The starting design is a nanobody modelled against the helices of tubulin-specific chaperone A from Yarrowia, which it meets with all three CDR loops and one face of its framework.

Target sequence: MPSQIKIKTSALGRLIKEEKLYKQETAEQAARVEKMKANGEDEYDIKKQIEVLKDTEQMVPVMRKKIDEMKASLEGILVSMRRILGGRLGGKVTPPLVLGMKLMKR

Starting design: EVQLVESGGGVVQPGGSLRLSCAASGFTISKNTMYWYRQAAGIERELIAAIINPDLILYVDSVKGRFTISRDNSENTMYLQMNSLRAEDTGLYYCARLVTYKTPTGRFRGYDSWGQGTLVTVSS

Numbering runs sequentially along each chain and follows no antibody scheme. All structures and effects on binding are computed, not measured, and reflect how a structure prediction model judges the interface.

CDR2 lies against target R14, L15, E18, M63 and K66, while CDR3 reaches target Y22 and E25. Binder Y35 and L47 rest on target M59, and charged framework residues pair with target E51, K54, D55, K65 and E69. Each mutant carries edits to the binder and is compared with the parent, the best design up to that point.

The first mutant is L56I, at a CDR2 leucine lying against target R14 and L15. It ranks about level with the parent, which stays in place. Isoleucine touches the same residues, so moving the side chain's branch seems to matter little here.

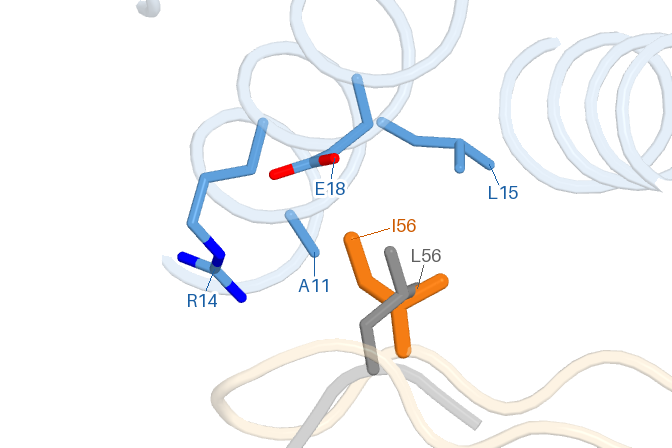
L56I beside target A11, R14, L15 and E18, with the old side chain gray, the new one orange and target residues blue. These views use one predicted model apiece and draw its polar contacts as dashes; the text counts only contacts that most of the models share.

T100L, F108S and R109L come together in CDR3. T100 touches target E25, and F108 rests on target Q29 and R32. R109 forms a salt bridge to target E25, hydrogen-bonds with Y22 and Q29, and touches T56. The combination is predicted to weaken binding. No reliable pose emerges. Losing the arginine's polar contacts or the aromatic packing could be responsible, but the edits cannot be separated.

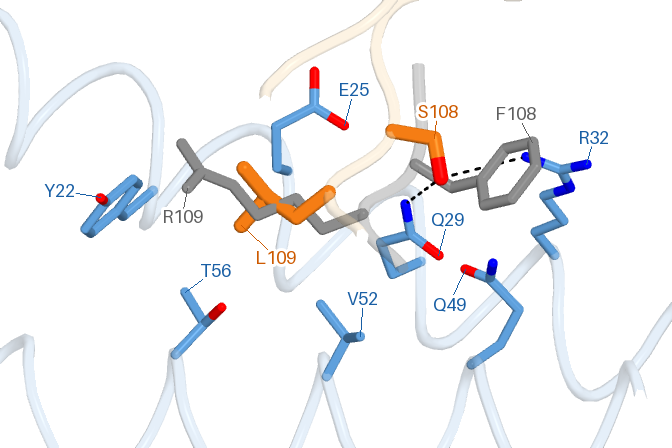
R109L and F108S with target Y22, E25, Q29, R32 and T56.

Another mutant combines L56E, L58W and L98A. These leucines meet target R14 and L15, M63 and K66, and, only lightly, V52 and T56, respectively. It ranks far lower and cannot be placed with confidence. Plausibly, a charge beside target L15 or a bulky ring beside M63 disturbs nonpolar packing.

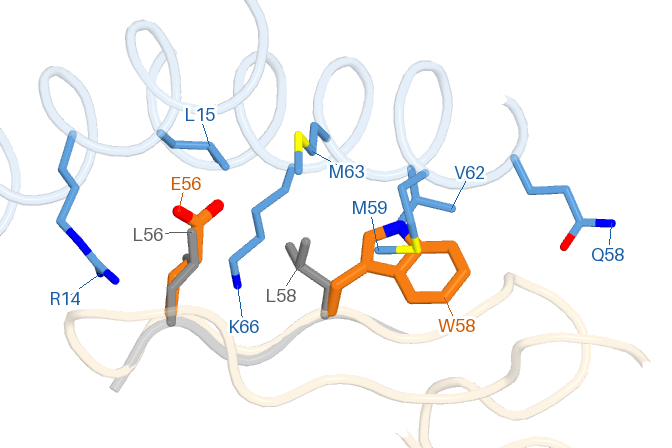
L58W and L56E laid onto the parent's pose, near target R14, L15, M63 and K66.

Y101S replaces a CDR3 tyrosine that has no consistent contact with the target. The mutant is a better predicted binder and becomes the parent. Serine makes no consistent contact either, but the interface shifts. Binder Y37 gains a hydrogen bond to the backbone of target D55, and binder R109 pairs with target E18 while leaving T56. Binder Y111 moves from target V52 to T56 and loses its hydrogen bond to D55. The effect appears indirect, perhaps through loop shape.

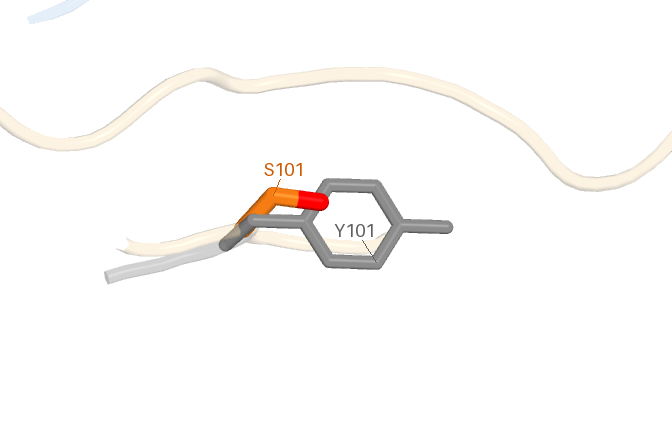
Y101S, with no target residue near enough to draw.

In CDR1, T33H alters a threonine that only grazes target Y22. Predicted binding is essentially unchanged, and the edit is set aside. Histidine hydrogen-bonds to target E18, and binder W114 reaches target D55. Meanwhile binder I52, N53 and F108 lose contacts with target M63, R14 and R32, respectively, so gains and losses may cancel.

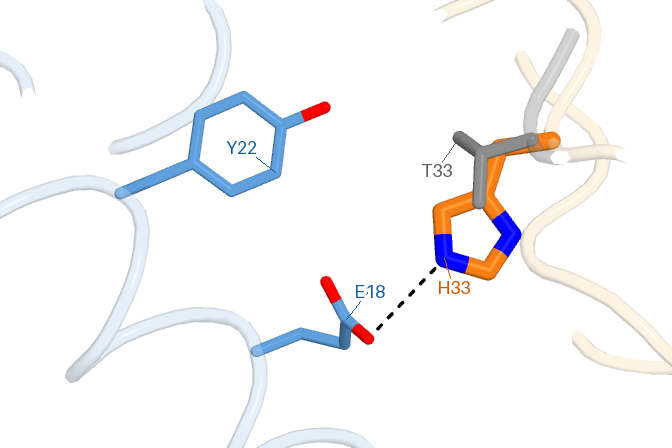
T33H with target E18 and Y22.

L56I returns on the S101 parent, where the leucine touches target A11 as well as R14 and L15. This time it ranks lower. Isoleucine misses A11, and framework Y37 and R45 lose hydrogen bonds to target D55 and Q58. The effect of even a conservative edit seems to depend on how the whole binder sits.

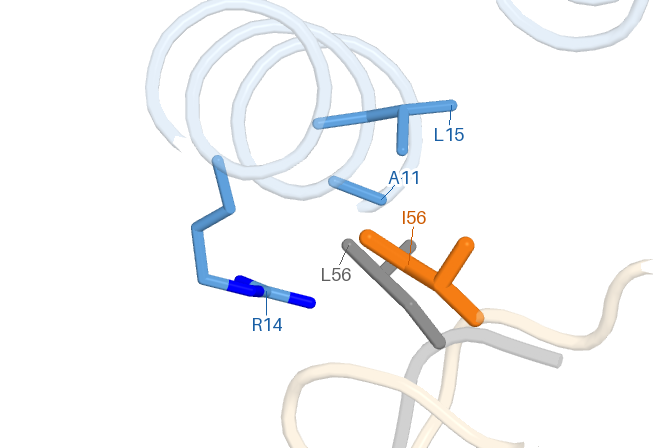
L56I with target A11, R14 and L15.

I52L and L98I each exchange one isomer for the other. I52 lies against target E18, M59 and M63, while L98 brushes target Y22. Together they are predicted to be damaging. L52 keeps E18 but loses the methionines, I98 has no stable partner, and the same framework hydrogen bonds disappear. A poorer fit to the methionines is one possible cause.

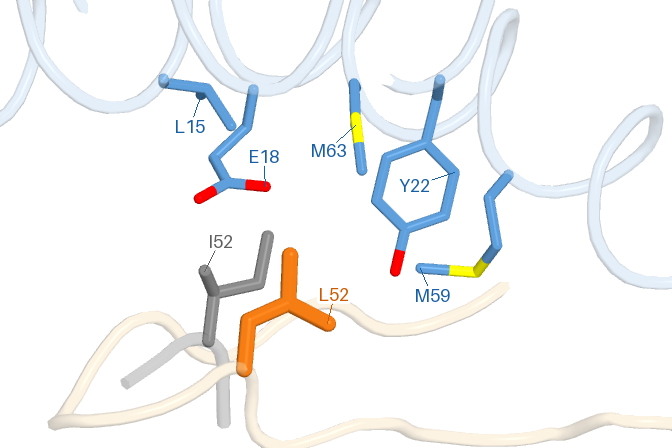
I52L among target L15, E18, Y22, M59 and M63.

Next, T33H is joined by L98R and T105S. Both T33 and L98 skim target Y22, and T105 has no lasting contact. This set is predicted to strengthen binding, and all three edits enter the parent. R98 lies on target Y22, forms a salt bridge to E25 and hydrogen-bonds to T56, while H33 hydrogen-bonds to target E18. Binder L56 and W114 gain target M70 and D55, respectively, although I52 loosens from the methionines. Since T33H alone is neutral, a positive charge near the glutamates is an attractive explanation, but L98R is not isolated.

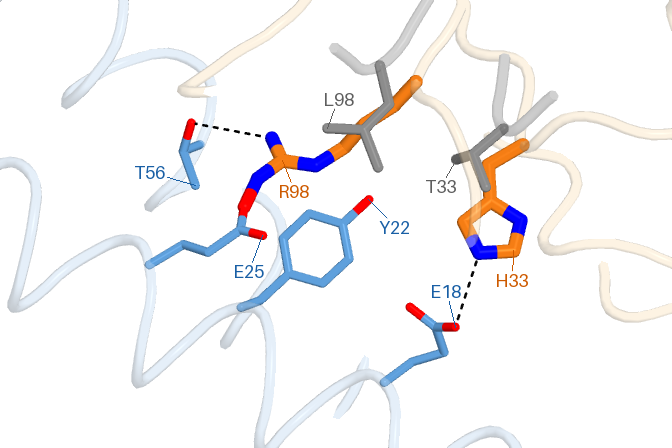
L98R and T33H with target E18, Y22, E25 and T56.

Y35R and L58M follow. Y35 hydrogen-bonds to target Y22 and rests on M59, and L58 sits against target V62 and K66. The result is a poorer predicted binder. R35 still reaches Y22 and M59 and adds a salt bridge to target D55, and M58 extends to target L15 and M63. However, binder H33 loses target E18, which suggests that new contacts can come at the expense of established ones.

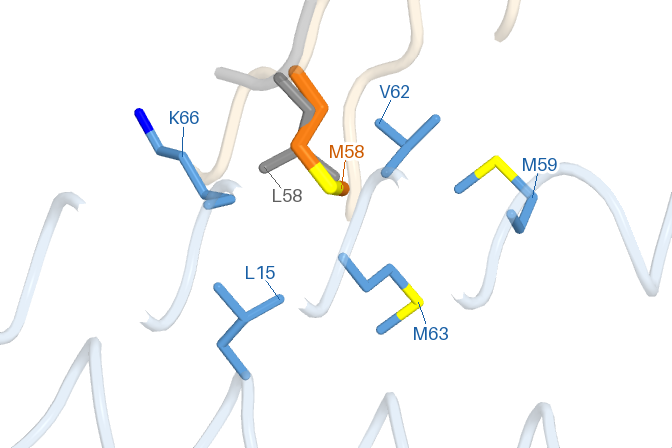
L58M with target L15, M59, V62, M63 and K66.

R98L and S101Y restore two starting residues, alongside K102L. R98 engages target Y22, E25 and T56, whereas S101 and K102 have no regular partners. Predicted binding weakens sharply, and no dependable pose is found. Removing the salt bridge and undoing the earlier gain at 101 probably both contribute, while the role of K102L is unknown.

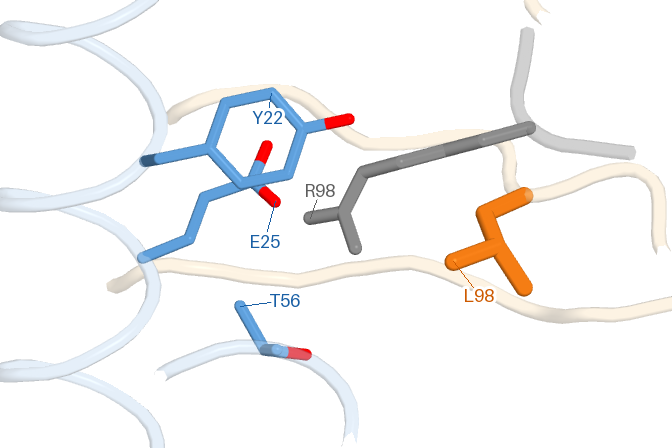
R98L laid onto the parent's pose, near target Y22, E25 and T56.

L58Y is paired with G110D. The leucine contacts target V62 and K66, and the glycine just reaches target V52 and T56. This mutant ranks far below the parent, with its placement uncertain. Tyrosine may be too bulky, or aspartate may restrict the loop and bring negative charge toward an acidic surface.

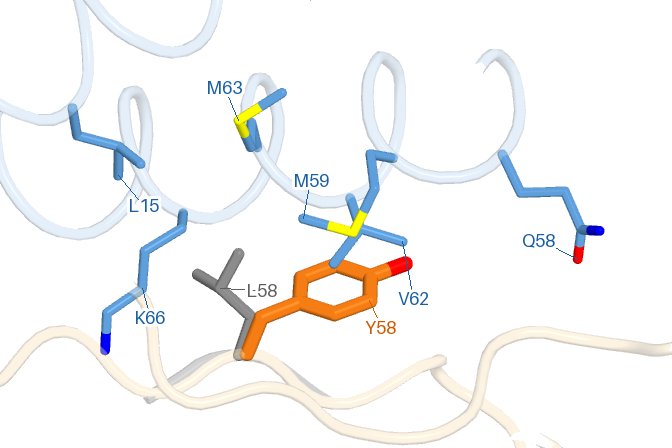
L58Y laid onto the parent's pose, near target M59, V62, M63 and K66.

R98K changes the residue facing target Y22, E25 and T56 while keeping its charge. The edit is predicted to be tolerated, and the parent retains arginine. Lysine preserves the Y22 packing and the E25 salt bridge, so the lost hydrogen bond to T56 looks dispensable.

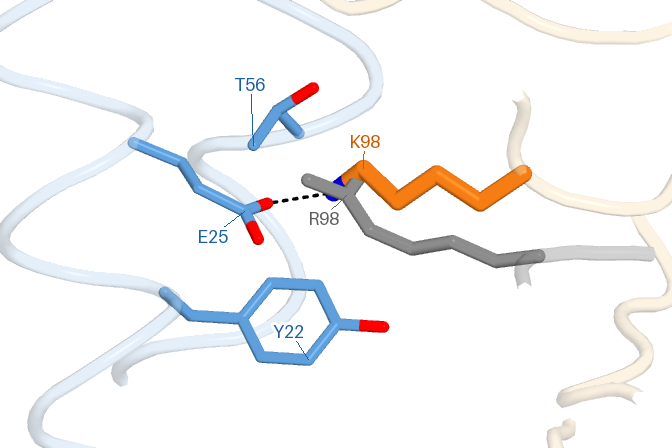
R98K with target Y22, E25 and T56.

Back in CDR2, L56K accompanies I57L. L56 now nestles against target A11, L15 and M70, and I57 grazes target K66. The pair is predicted to be very damaging and yields no trustworthy pose. Lysine would put a charge on a nonpolar patch flanked by target R14 and K66, a likely mismatch, though I57L may share responsibility.

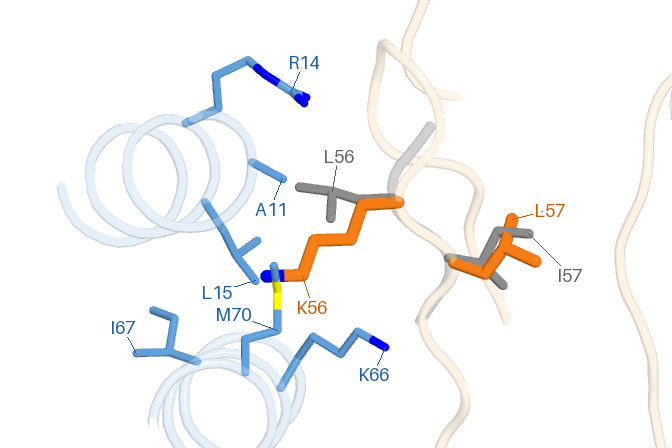
L56K and I57L laid onto the parent's pose, near target A11, R14, L15, K66 and M70.

Y35V, N53Y and R109Y span all three loops. Y35 contacts target Y22 and M59, N53 brushes target R14, and R109 now sits near the like charge of target R32. The ranking hardly moves, and the parent stands. V35 loses the tyrosine's contacts and Y53 remains marginal, but Y109 settles on target Y22 and E25, and binder R98 also pairs with target E18. These gains, with relief of the repulsion, may offset the loss at 35.

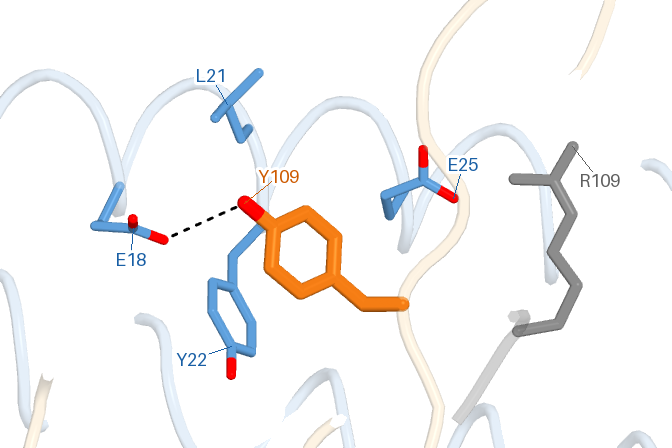
R109Y with target E18, L21, Y22 and E25, the parent laid onto the mutant's pose.

Y59F and R98W alter a tyrosine at the edge of target V62 and the arginine that meets target Y22, E25 and T56. The mutant is a much poorer predicted binder. F59 stays peripheral, and W98 covers the same residues as arginine but cannot form a salt bridge. Given that lysine is tolerated, lost charge is the likeliest cause, although added bulk or Y59F could contribute.

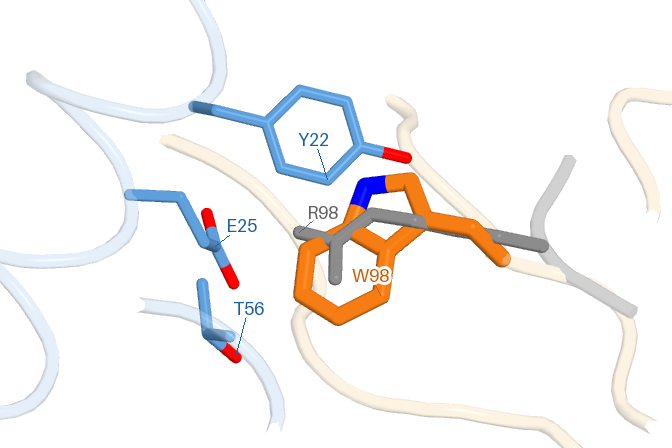
R98W with target Y22, E25 and T56.

L56I now comes with T100P. The leucine touches target A11, L15 and M70, while T100 has no persistent contact. The mutant ranks higher, and both edits are carried forward. I56 keeps A11 and L15 and trades M70 for target K66, and P100 finds no regular partner. Proline may stiffen CDR3 in a useful shape, or isoleucine may suit this parent better than earlier ones. The contacts do not settle which.

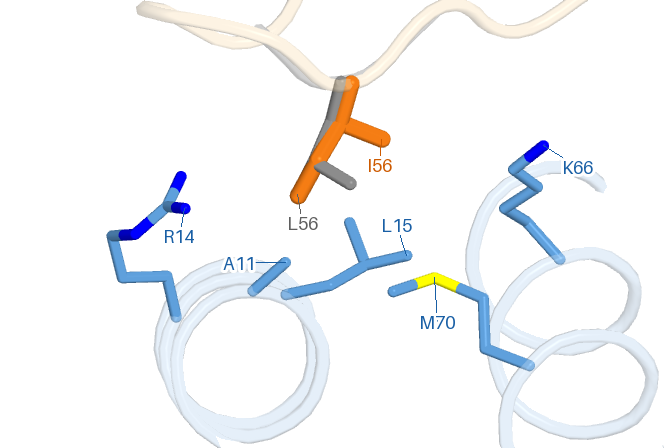
L56I with target A11, R14, L15, K66 and M70.

R98K is repeated on this parent, whose arginine lies on target Y22 and pairs with both E18 and E25. Predicted binding stays about the same, so arginine remains. Lysine holds Y22 and E25 without the bridge to E18, suggesting that a positive charge at E25 is sufficient.

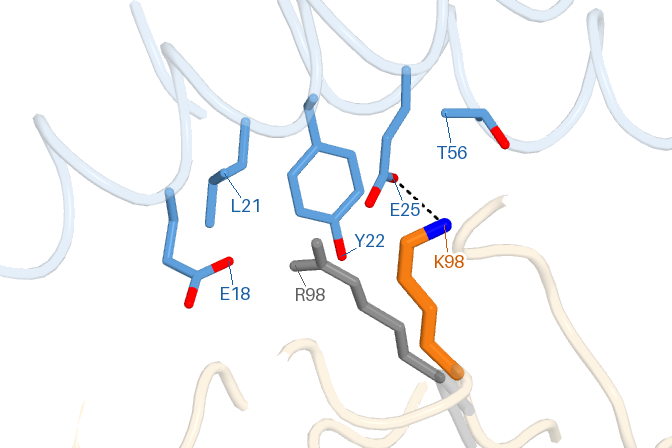
R98K with target E18, L21, Y22, E25 and T56.

I52P and L58Y both fall in CDR2. I52 lightly touches target L15, E18 and M59, and L58 rests on target V62 and K66. The edits are predicted to weaken binding greatly, leaving the pose unresolved. Proline may distort the backbone. Every mutant with an aromatic residue at 58 also ranks far lower, which hints at crowding, though each carries other edits.

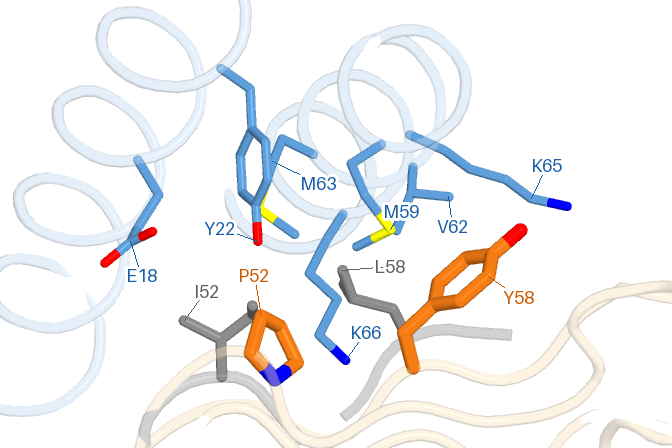
L58Y and I52P with target E18, M59, V62, M63 and K66.

H33Y replaces the histidine that lies against target E18 and hydrogen-bonds to it. The mutant ranks lower. Tyrosine makes the same kinds of contact, so these do not explain the difference.

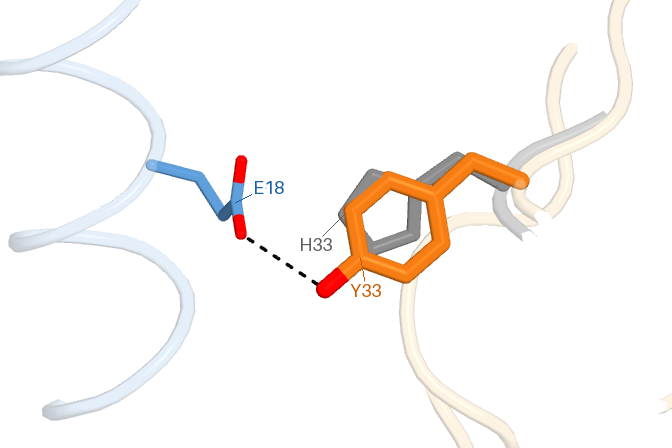
H33Y with target E18.

The best design overall carries T33H, L56I, L98R, T100P, Y101S and T105S. It ranks far above the start, and its interface is predicted with confidence.

Final design: EVQLVESGGGVVQPGGSLRLSCAASGFTISKNHMYWYRQAAGIERELIAAIINPDIILYVDSVKGRFTISRDNSENTMYLQMNSLRAEDTGLYYCARRVPSKTPSGRFRGYDSWGQGTLVTVSS

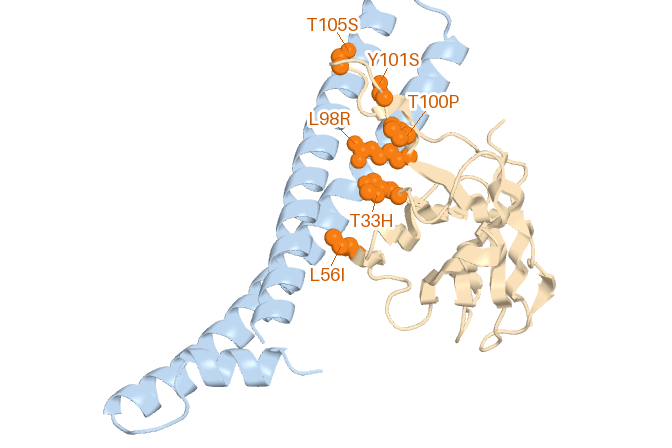
The whole final complex, with the target pale blue, the binder pale orange and side chains that differ from the start as orange spheres.

Against this target, the predictions favor a long, positive side chain at binder position 98, either arginine or lysine, lying on target Y22 and pairing with E25. Nearby, histidine at 33 suits target E18 better than tyrosine does. In CDR2 they favor aliphatic residues: isoleucine or leucine at 56, depending on context, against target A11 and L15, and leucine at 58 against target V62 and K66. Serine is preferred to tyrosine at 101, and proline is accommodated at 100, although neither holds the target directly.

The framework carries much of the remaining modelled interface. Binder Y37, R45 and W114 gather around target D55, binder L47 covers target M59 and V62, and binder D61 and K64 pair with target K65 and E69. The predictions argue against charge at 56, aromatic rings at 58, replacing I52, and an uncharged residue at 98, with the caution that these lessons come from mutants carrying several edits at once.